Designing a nanobody against glutaredoxin

Target, glutaredoxin: MSSTQPEIIIYATKTCPFCTMAKSLLDGKGLTYDVIDVGTDRSMWQELQEKTGRNTVPQVFVGEQHIGGFDDLSAADRSGELDQILAK

Starting nanobody, numbered sequentially along the chain: EVQLVESGGGLVQPGGSLTLSCAASGFTISSYVMAWYRQAPGKKRELVAYILPDGGTNYMKSVKGRFTISRDNAKNSVYLQMNSLRAEDTAVYYCAAPLEEENKVYWGQGTLVTVSS

This is the structural model for those sequences.
């Protein structure tokens, strides 16, 4: 039985427009999330690439599942897949 | 080269309406998300609205129901219809083309909207 949402994490930078769009999407769905600010820290960018294969932000995780960037998050929401992932 | 040119800003009374336009050149907007941001004096630039290639839209809470973002792919343009304007809507409004696959955001130069009696 799921009574709460899974943990949502966004890797982001402070002023990244794709990041603000991803946050706005989640806010509109009433979801809570934690933001990891990668900033200009070269080692954090390298870890992001190792974890995801990506050198871009945002990168969104639901639990252990890597959703992807804003385009991926937006597509998952529009298809209903995001809601299915959240219901697990 | 990618260019975004905003127009339609100006001075308007509270409760009034304005339509902002954003003409894009150097790429075709039809396959891309397009967005409006604004920056009030002394504040960070904030997302106002975005519109997806298929027409899906998203708005910040304070403008939902008052503002409408739209796209006209034939004119390669994006619009922001602003109704029921309030003093707190006073800001420079920016059109943005966030091209995720290029890891780039293209910005217009901005158009000023002042809501004042």
């Amino acid at each position: 039985m799921s009574s709460t949402q899974p943990e949502i994490i966004i890797y982001a930078t402070k002023t990244c427009p794709f990041c603000t769009m991803a946050k706005s999407l989640l806010d509109g769905k009433g979801l809570t999330y934690d933001v990891i600010d990668v900033g200009t820290d070269r080692s954090m960018w390298q870890e992001l690439q190792e974890k995801t294969g990506r050198n871009t932000v945002p990168q969104v995780f639901v639990g252990e599942q890597h959703i992807g960037g804003f385009d991926d998050l937006s597509a998952a929401d529009r298809s209903g897949e995001l809601d299915q992932i959240l219901a697990k | 080269e990618v260019q975004l040119v905003e127009s339609g800003g100006g001075l308007v009374q509270p409760g009034g309406s304005l339509t902002l336009s954003c003409a894009a050149s150097g790429f075709t907007i039809s396959s891309y998300v397009m967005a409006w941001y604004r920056q009030a004096p002394g504040k960070k630039r904030e997302l106002v609205a975005y519109i997806l290639p298929d027409g899906g839209t998203n708005y910040m809470k304070s403008v939902k129901g008052r503002f409408t973002i739209s796209r006209d792919n034939a004119k390669n343009s994006v619009y922001l219809q602003m109704n029921s304007l309030r003093a707190e809507d006073t800001a420079v409004y920016y059109c943005a083309a966030p091209l995720e696959e290029e890891n780039k955001v293209y910005w217009g130069q901005g158009t000023l909207v002042t809501v004042s009696s």

All structures and outcomes here are computed predictions, and none has been measured in an experiment.

1. What happens with lysine in place of Tyr50, leucine in place of Asn58 and lysine in place of Glu100? In the starting nanobody, Tyr50 rests on target Met21 and Phe70, Asn58 hydrogen-bonds to target Ser24, and Glu100 touches target Phe18 and Asp71. Result: Predicted affinity falls, so the starting design remains the template, the best so far. The mutant has no reliable pose, possibly because lysine suits the nonpolar patch poorly or a hydrogen bond is lost.

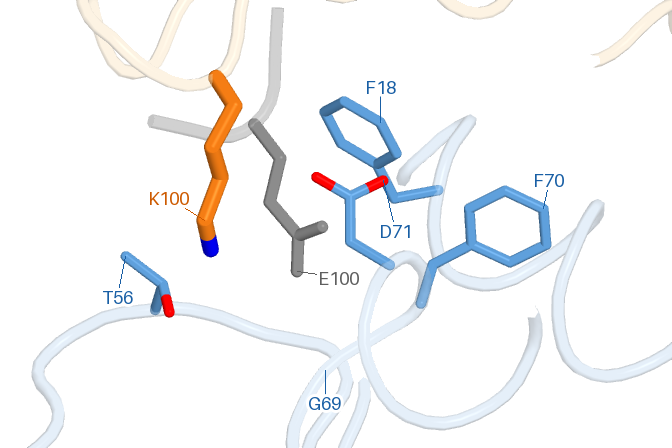
Lysine (orange) in place of Glu100 (gray), with target residues in blue, including Phe18, Phe70 and Asp71. The close-ups each come from a single predicted structure, whose polar contacts are dashed; the text goes by what most predictions agree on, which may be fewer bonds.

2. Does serine in place of Leu99 matter? This leucine, in the binder's CDR3 loop, only grazes target Phe18. Result: The mutant scores about level with the template, which is kept. Serine also just brushes Phe18, suggesting that this side chain contributes little.

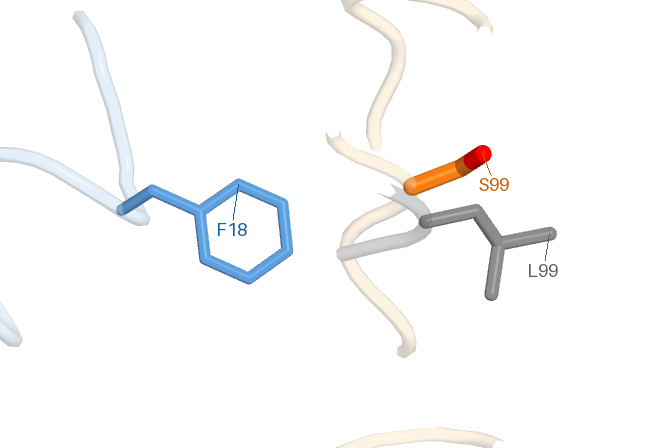
Serine in place of Leu99, with target Phe18.

3. What about asparagine in place of Val33, arginine in place of Tyr50 and glutamine in place of Leu99? Val33 in CDR1 and Tyr50 in CDR2 both cover target Met21 and Phe70, while Leu99 is peripheral. Result: The modelled interaction gets weaker. The new contacts are uncertain, but burying polar groups against these greasy residues is probably costly.

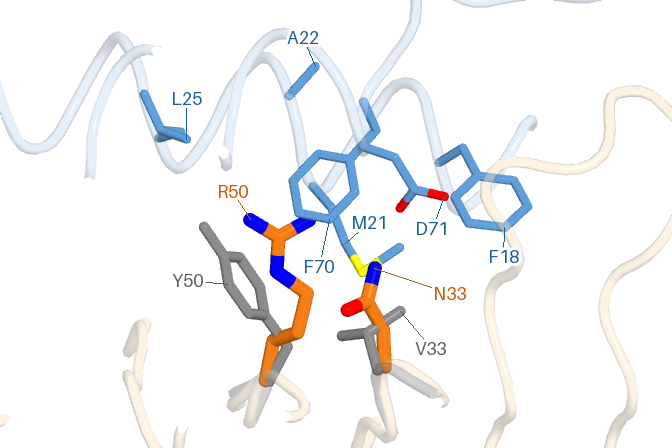
Arginine in place of Tyr50 and asparagine in place of Val33, with target Met21 and Phe70.

4. How does CDR2 take tyrosine in place of Leu52, tyrosine in place of Asp54 and leucine in place of Asn58? Leu52 lies against target Phe70 and Arg78, Asp54 forms a salt bridge with that arginine, and Asn58 bonds to target Ser24. Result: This mutant scores below the template and cannot be placed reliably. Giving up the salt bridge and hydrogen bond is a plausible cause.

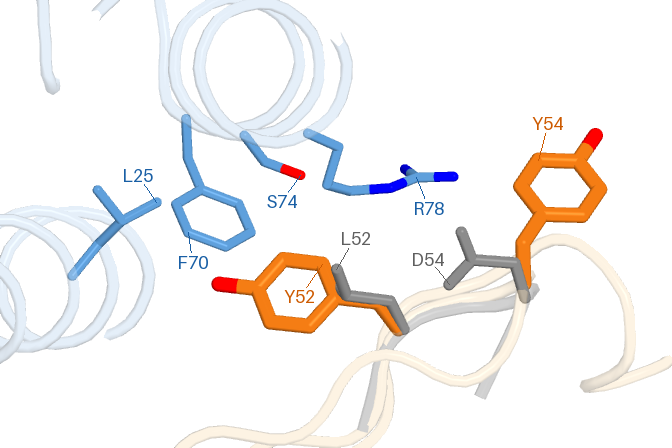
Tyrosines in place of Leu52 and Asp54, with target Phe70 and Arg78.

5. What follows from methionine in place of Tyr50, tyrosine in place of Leu52 and arginine in place of Glu100? Tyr50 and Leu52 share target Phe70, and Glu100 bonds to the backbone of target Asp71 despite their like charges. Result: The mutant is expected to be a weaker binder. Its pose is unresolved, and disturbed packing around Phe70 may outweigh any attraction between arginine and Asp71.

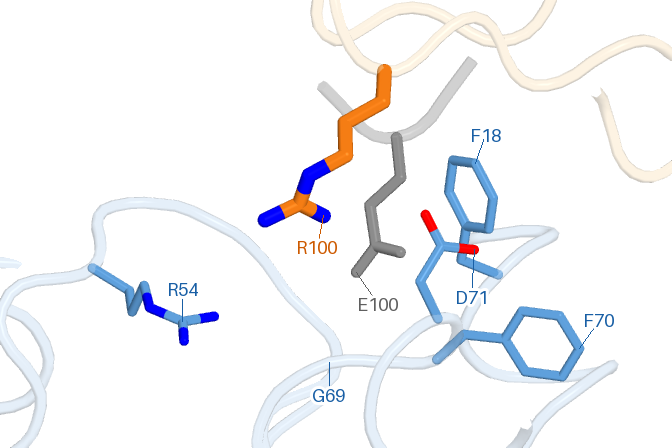
Arginine in place of Glu100, with target Phe18, Phe70 and Asp71.

6. How do glycine in place of Val33, glutamine in place of Leu52 and phenylalanine in place of Leu99 fare? Val33 and Leu52 both touch target Phe70, whereas Leu99 skims target Phe18. Result: Predicted affinity falls, with no dependable pose. Removing one nonpolar side chain and making another polar may leave Phe70 poorly covered.

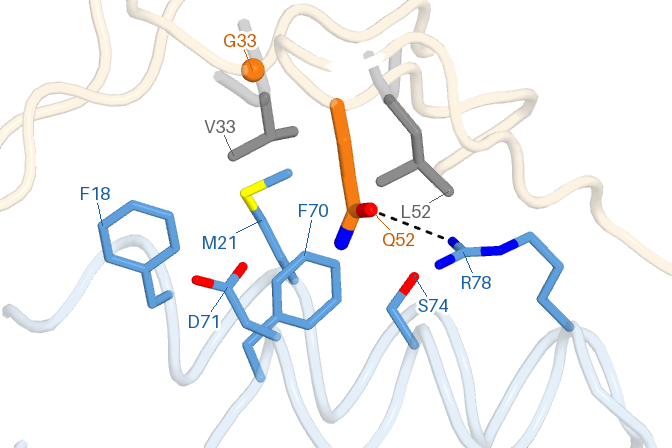
Glutamine in place of Leu52 and glycine in place of Val33, with target Met21, Phe70 and Arg78.

7. What does lysine in place of Asp54 do alone? The aspartate pairs with target Arg78. Result: The modelled interaction gets weaker. Although the geometry is uncertain, the likely reason is that a positive charge now faces another where a salt bridge stood.

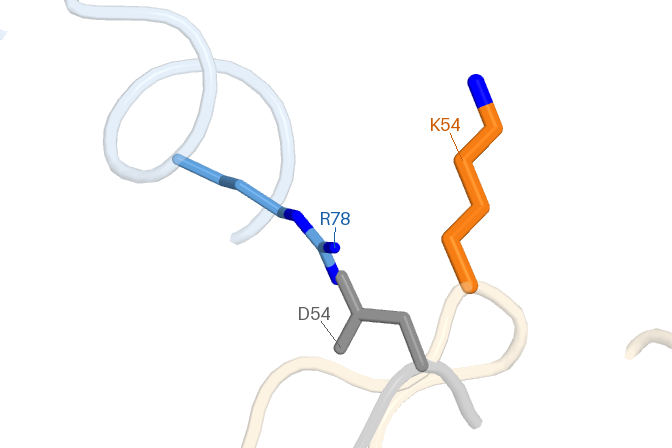
Lysine in place of Asp54, with target Arg78.

8. What comes of aspartate in place of Tyr50, serine in place of Leu52 and leucine in place of Glu100? Tyr50 and Leu52 press against target Phe70, and Glu100 against target Phe18 and Asp71. Result: The mutant scores below the template. No clear pose emerges, perhaps because small polar residues cannot replace the packing around Phe70.

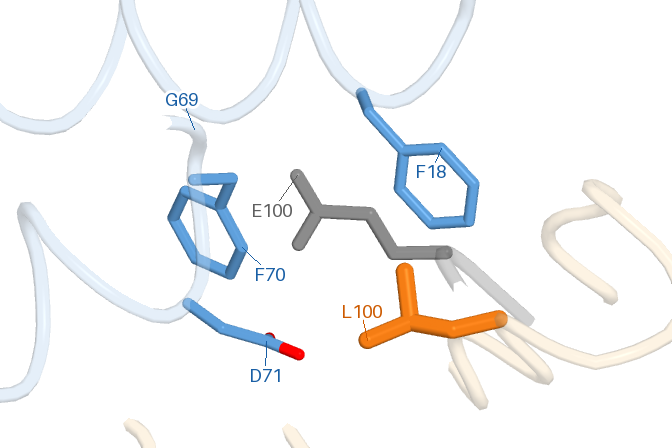
Leucine in place of Glu100, with target Phe18, Phe70 and Asp71.

9. Does aspartate in place of Glu100, the same charge on a shorter side chain, change anything? Glu100 touches target Phe18 and bonds to the backbone of target Asp71, close to its negative charge. Result: Predicted affinity rises, and this mutant becomes the template. Asp100 makes no lasting target contact, and binder Val33 loses its contact with target Phe70. Less charge repulsion may help, but the contacts alone do not explain the gain.

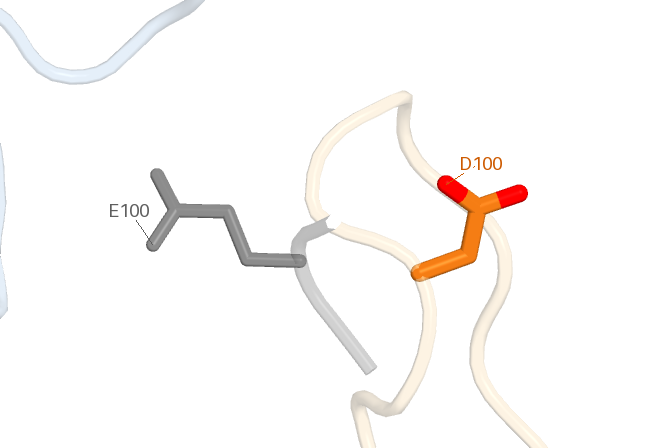
Aspartate in place of Glu100, with no target residue near enough to draw.

10. What is the effect of phenylalanine in place of Tyr50, arginine in place of Asp54 and leucine in place of Gly56? Tyr50 covers target Met21 and Phe70, and Asp54 pairs with target Arg78, which Gly56 scarcely reaches. Result: The mutant scores far below the template, without a trustworthy pose. Charge reversal at binder position 54 is again a suspect, though the other edits may contribute.

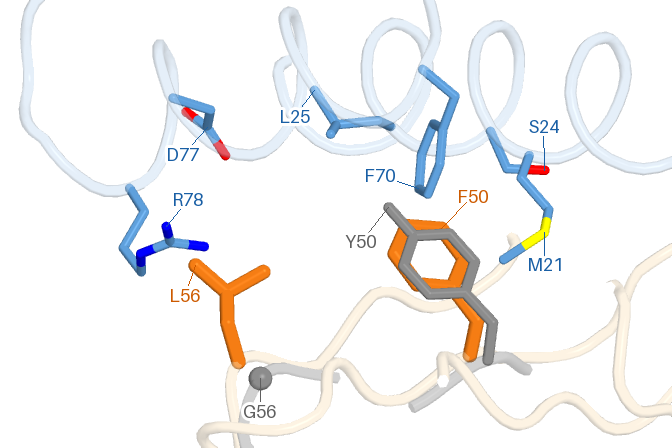
Phenylalanine in place of Tyr50 and leucine in place of Gly56, with target Met21, Phe70 and Arg78.

11. How about tyrosine in place of Leu52, serine in place of Tyr59 and tryptophan in place of Pro98? Leu52 meets target Phe70 and Arg78, Tyr59 grazes target Ser24, and Pro98 in CDR3 sits on target Phe18 and Met21. Result: Predicted affinity falls sharply. The mutant's placement is unclear, but the bulky new rings may crowd the interface.

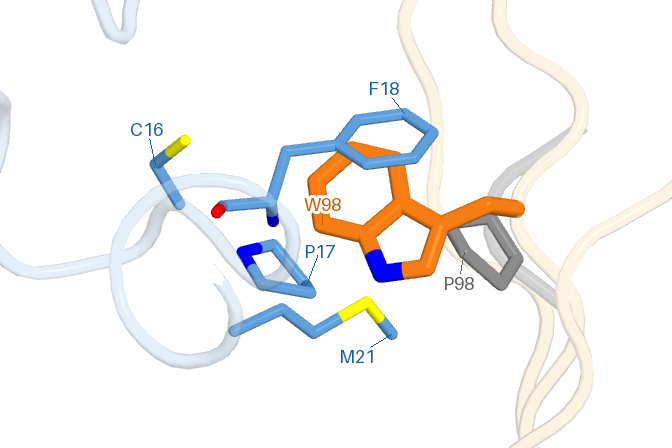
Tryptophan in place of Pro98, with target Pro17, Phe18 and Met21.

12. What happens with phenylalanine in place of Tyr59, serine in place of Pro98 and tyrosine in place of Glu101? Tyr59 and Glu101 only brush target Ser24 and Thr56 respectively, while Pro98 rests on target Phe18 and Met21. Result: The modelled interaction gets much weaker, and no pose is convincing. One possibility is that serine is too small and polar for the surface Pro98 covers.

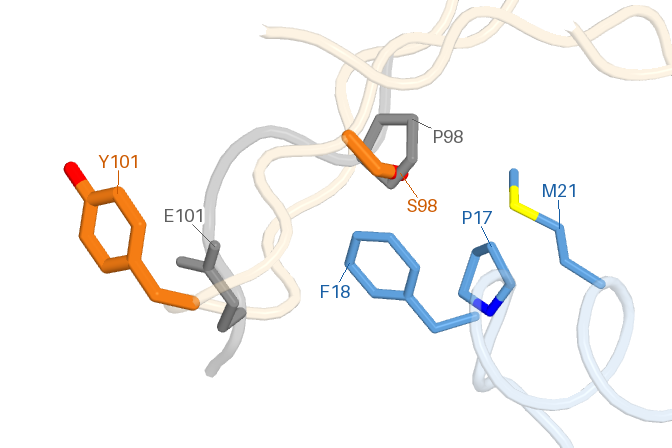
Tyrosine in place of Glu101 and serine in place of Pro98, with target Pro17, Phe18 and Met21.

13. Where do threonine in place of Val33, tyrosine in place of Glu102 and glutamate in place of Lys104 lead? In this template Val33 touches target Phe18 and Met21, and the other two have no regular target contact. Result: A weaker binder is expected. The new contacts are unknown, but threonine, though shaped like valine, may bring a hydroxyl into a nonpolar spot.

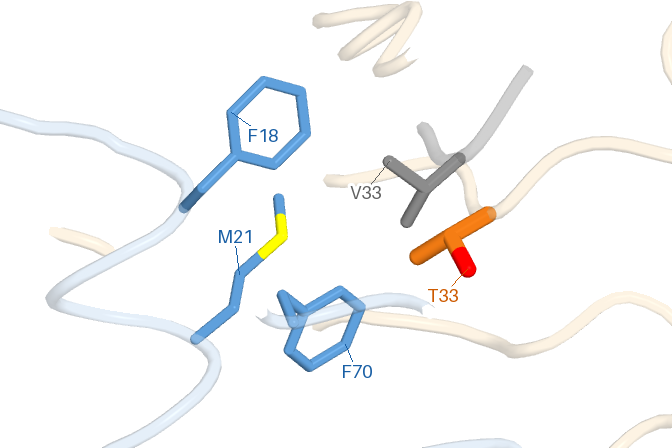
Threonine in place of Val33, with target Phe18, Met21 and Phe70.

14. What if threonine in place of Val33 and tyrosine in place of Glu102 come with glutamate in place of Val105? Val33 lies on target Phe18 and Met21, Glu102 has no settled target partner, and Val105 leans on target Pro17. Result: Predicted affinity falls steeply, leaving the pose in doubt. Comparison with the previous mutant suggests that glutamate costs more at binder position 105, against Pro17, than at 104.

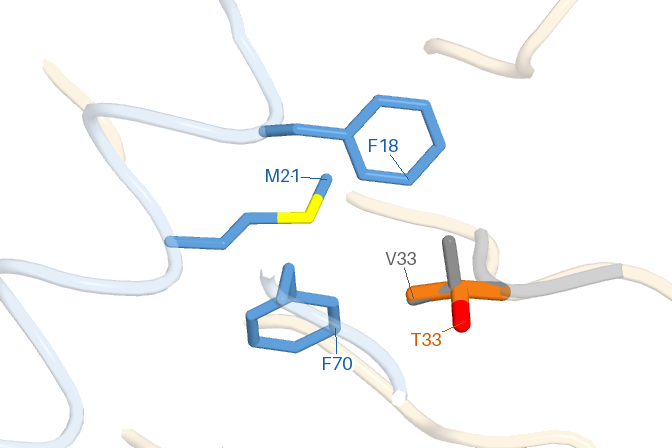
Threonine in place of Val33, laid onto the template's pose, with target Phe18, Met21 and Phe70.

15. How does the binder respond to glutamate in place of Tyr50, leucine in place of Asn58 and isoleucine in place of Val105? Tyr50 contacts target Met21 and Phe70, Asn58 bonds to the side chain and backbone of target Ser24, and Val105 meets target Pro17. Result: It scores far below the template and cannot be positioned with confidence. A buried charge and lost hydrogen bonds are likely contributors.

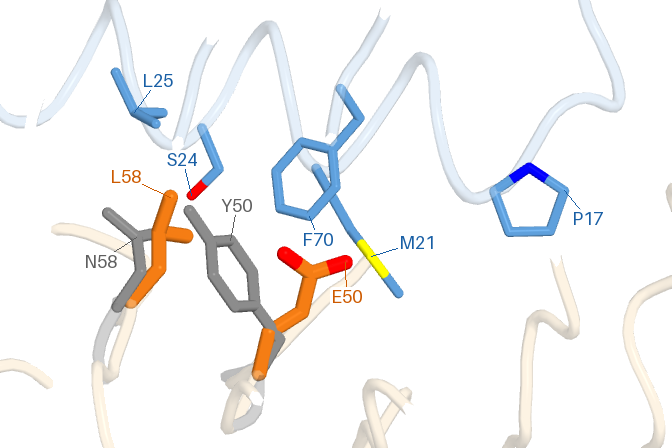
Leucine in place of Asn58 and glutamate in place of Tyr50, with target Met21, Ser24 and Phe70.

16. What do isoleucine in place of Val33, leucine in place of Pro98 and glutamate in place of Asp100 bring? Val33 and Pro98 both touch target Phe18 and Met21, while Asp100 has no stable target contact. Result: The modelled interaction gets much stronger, and the mutant becomes the template. Ile33 lies against target Met21 and Phe70, Leu98 spans target Pro17, Phe18 and Met21, and binder Val105 now reaches Phe18 too. Glu100 touches target Phe18, Phe70 and Asp71 and bonds to the backbone of the latter two, despite Asp71's nearby charge. The larger aliphatic side chains probably fill the nonpolar surface better.

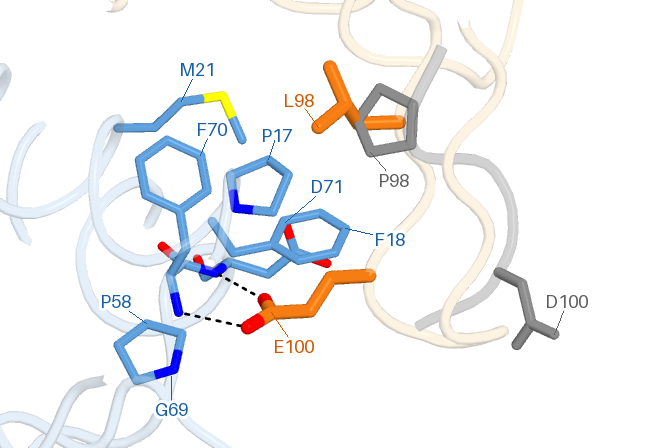
Glutamate in place of Asp100 and leucine in place of Pro98, with target Pro17, Phe18, Met21, Phe70 and Asp71.

Mutant 16 is the best design overall: EVQLVESGGGLVQPGGSLTLSCAASGFTISSYIMAWYRQAPGKKRELVAYILPDGGTNYMKSVKGRFTISRDNAKNSVYLQMNSLRAEDTAVYYCAALLEEENKVYWGQGTLVTVSS

With Glu100 restored, it differs from the start only by isoleucine in place of Val33 and leucine in place of Pro98. Together they give a much higher predicted affinity than the starting design has, although neither is tested alone.

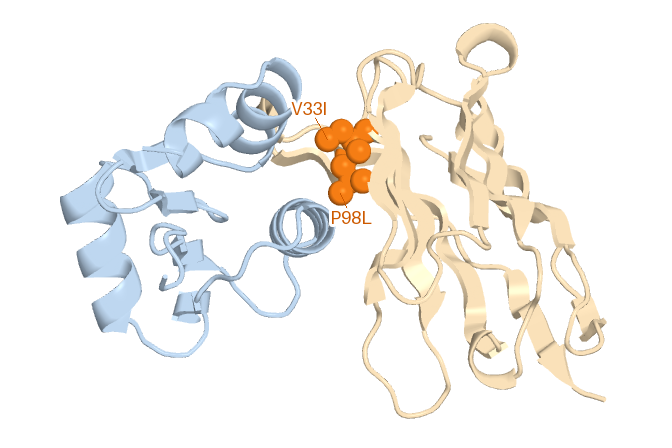
The whole final complex, with the target pale blue, the binder pale orange and the side chains that differ from the start as orange spheres.

The predictions favor a binder that covers glutaredoxin's nonpolar Pro17, Phe18, Met21 and Phe70. Medium-sized aliphatic side chains do this at binder positions 33, 52, 98 and 105, alongside aromatic Tyr50. The binder's framework residues Tyr37 and Leu47, never edited, add contacts around target Pro17, Thr20 and Met21.

Around that patch, the favored designs keep an acid at binder position 54 for target Arg78 and a hydrogen-bonding asparagine at 58 for target Ser24. They also keep an acid at binder position 100, though its best length remains unsettled. Avoid a positive charge facing Arg78. Mutants with several edits also argue, less directly, against charged or small polar residues on the nonpolar patch and against bulky rings at binder positions 52 and 98.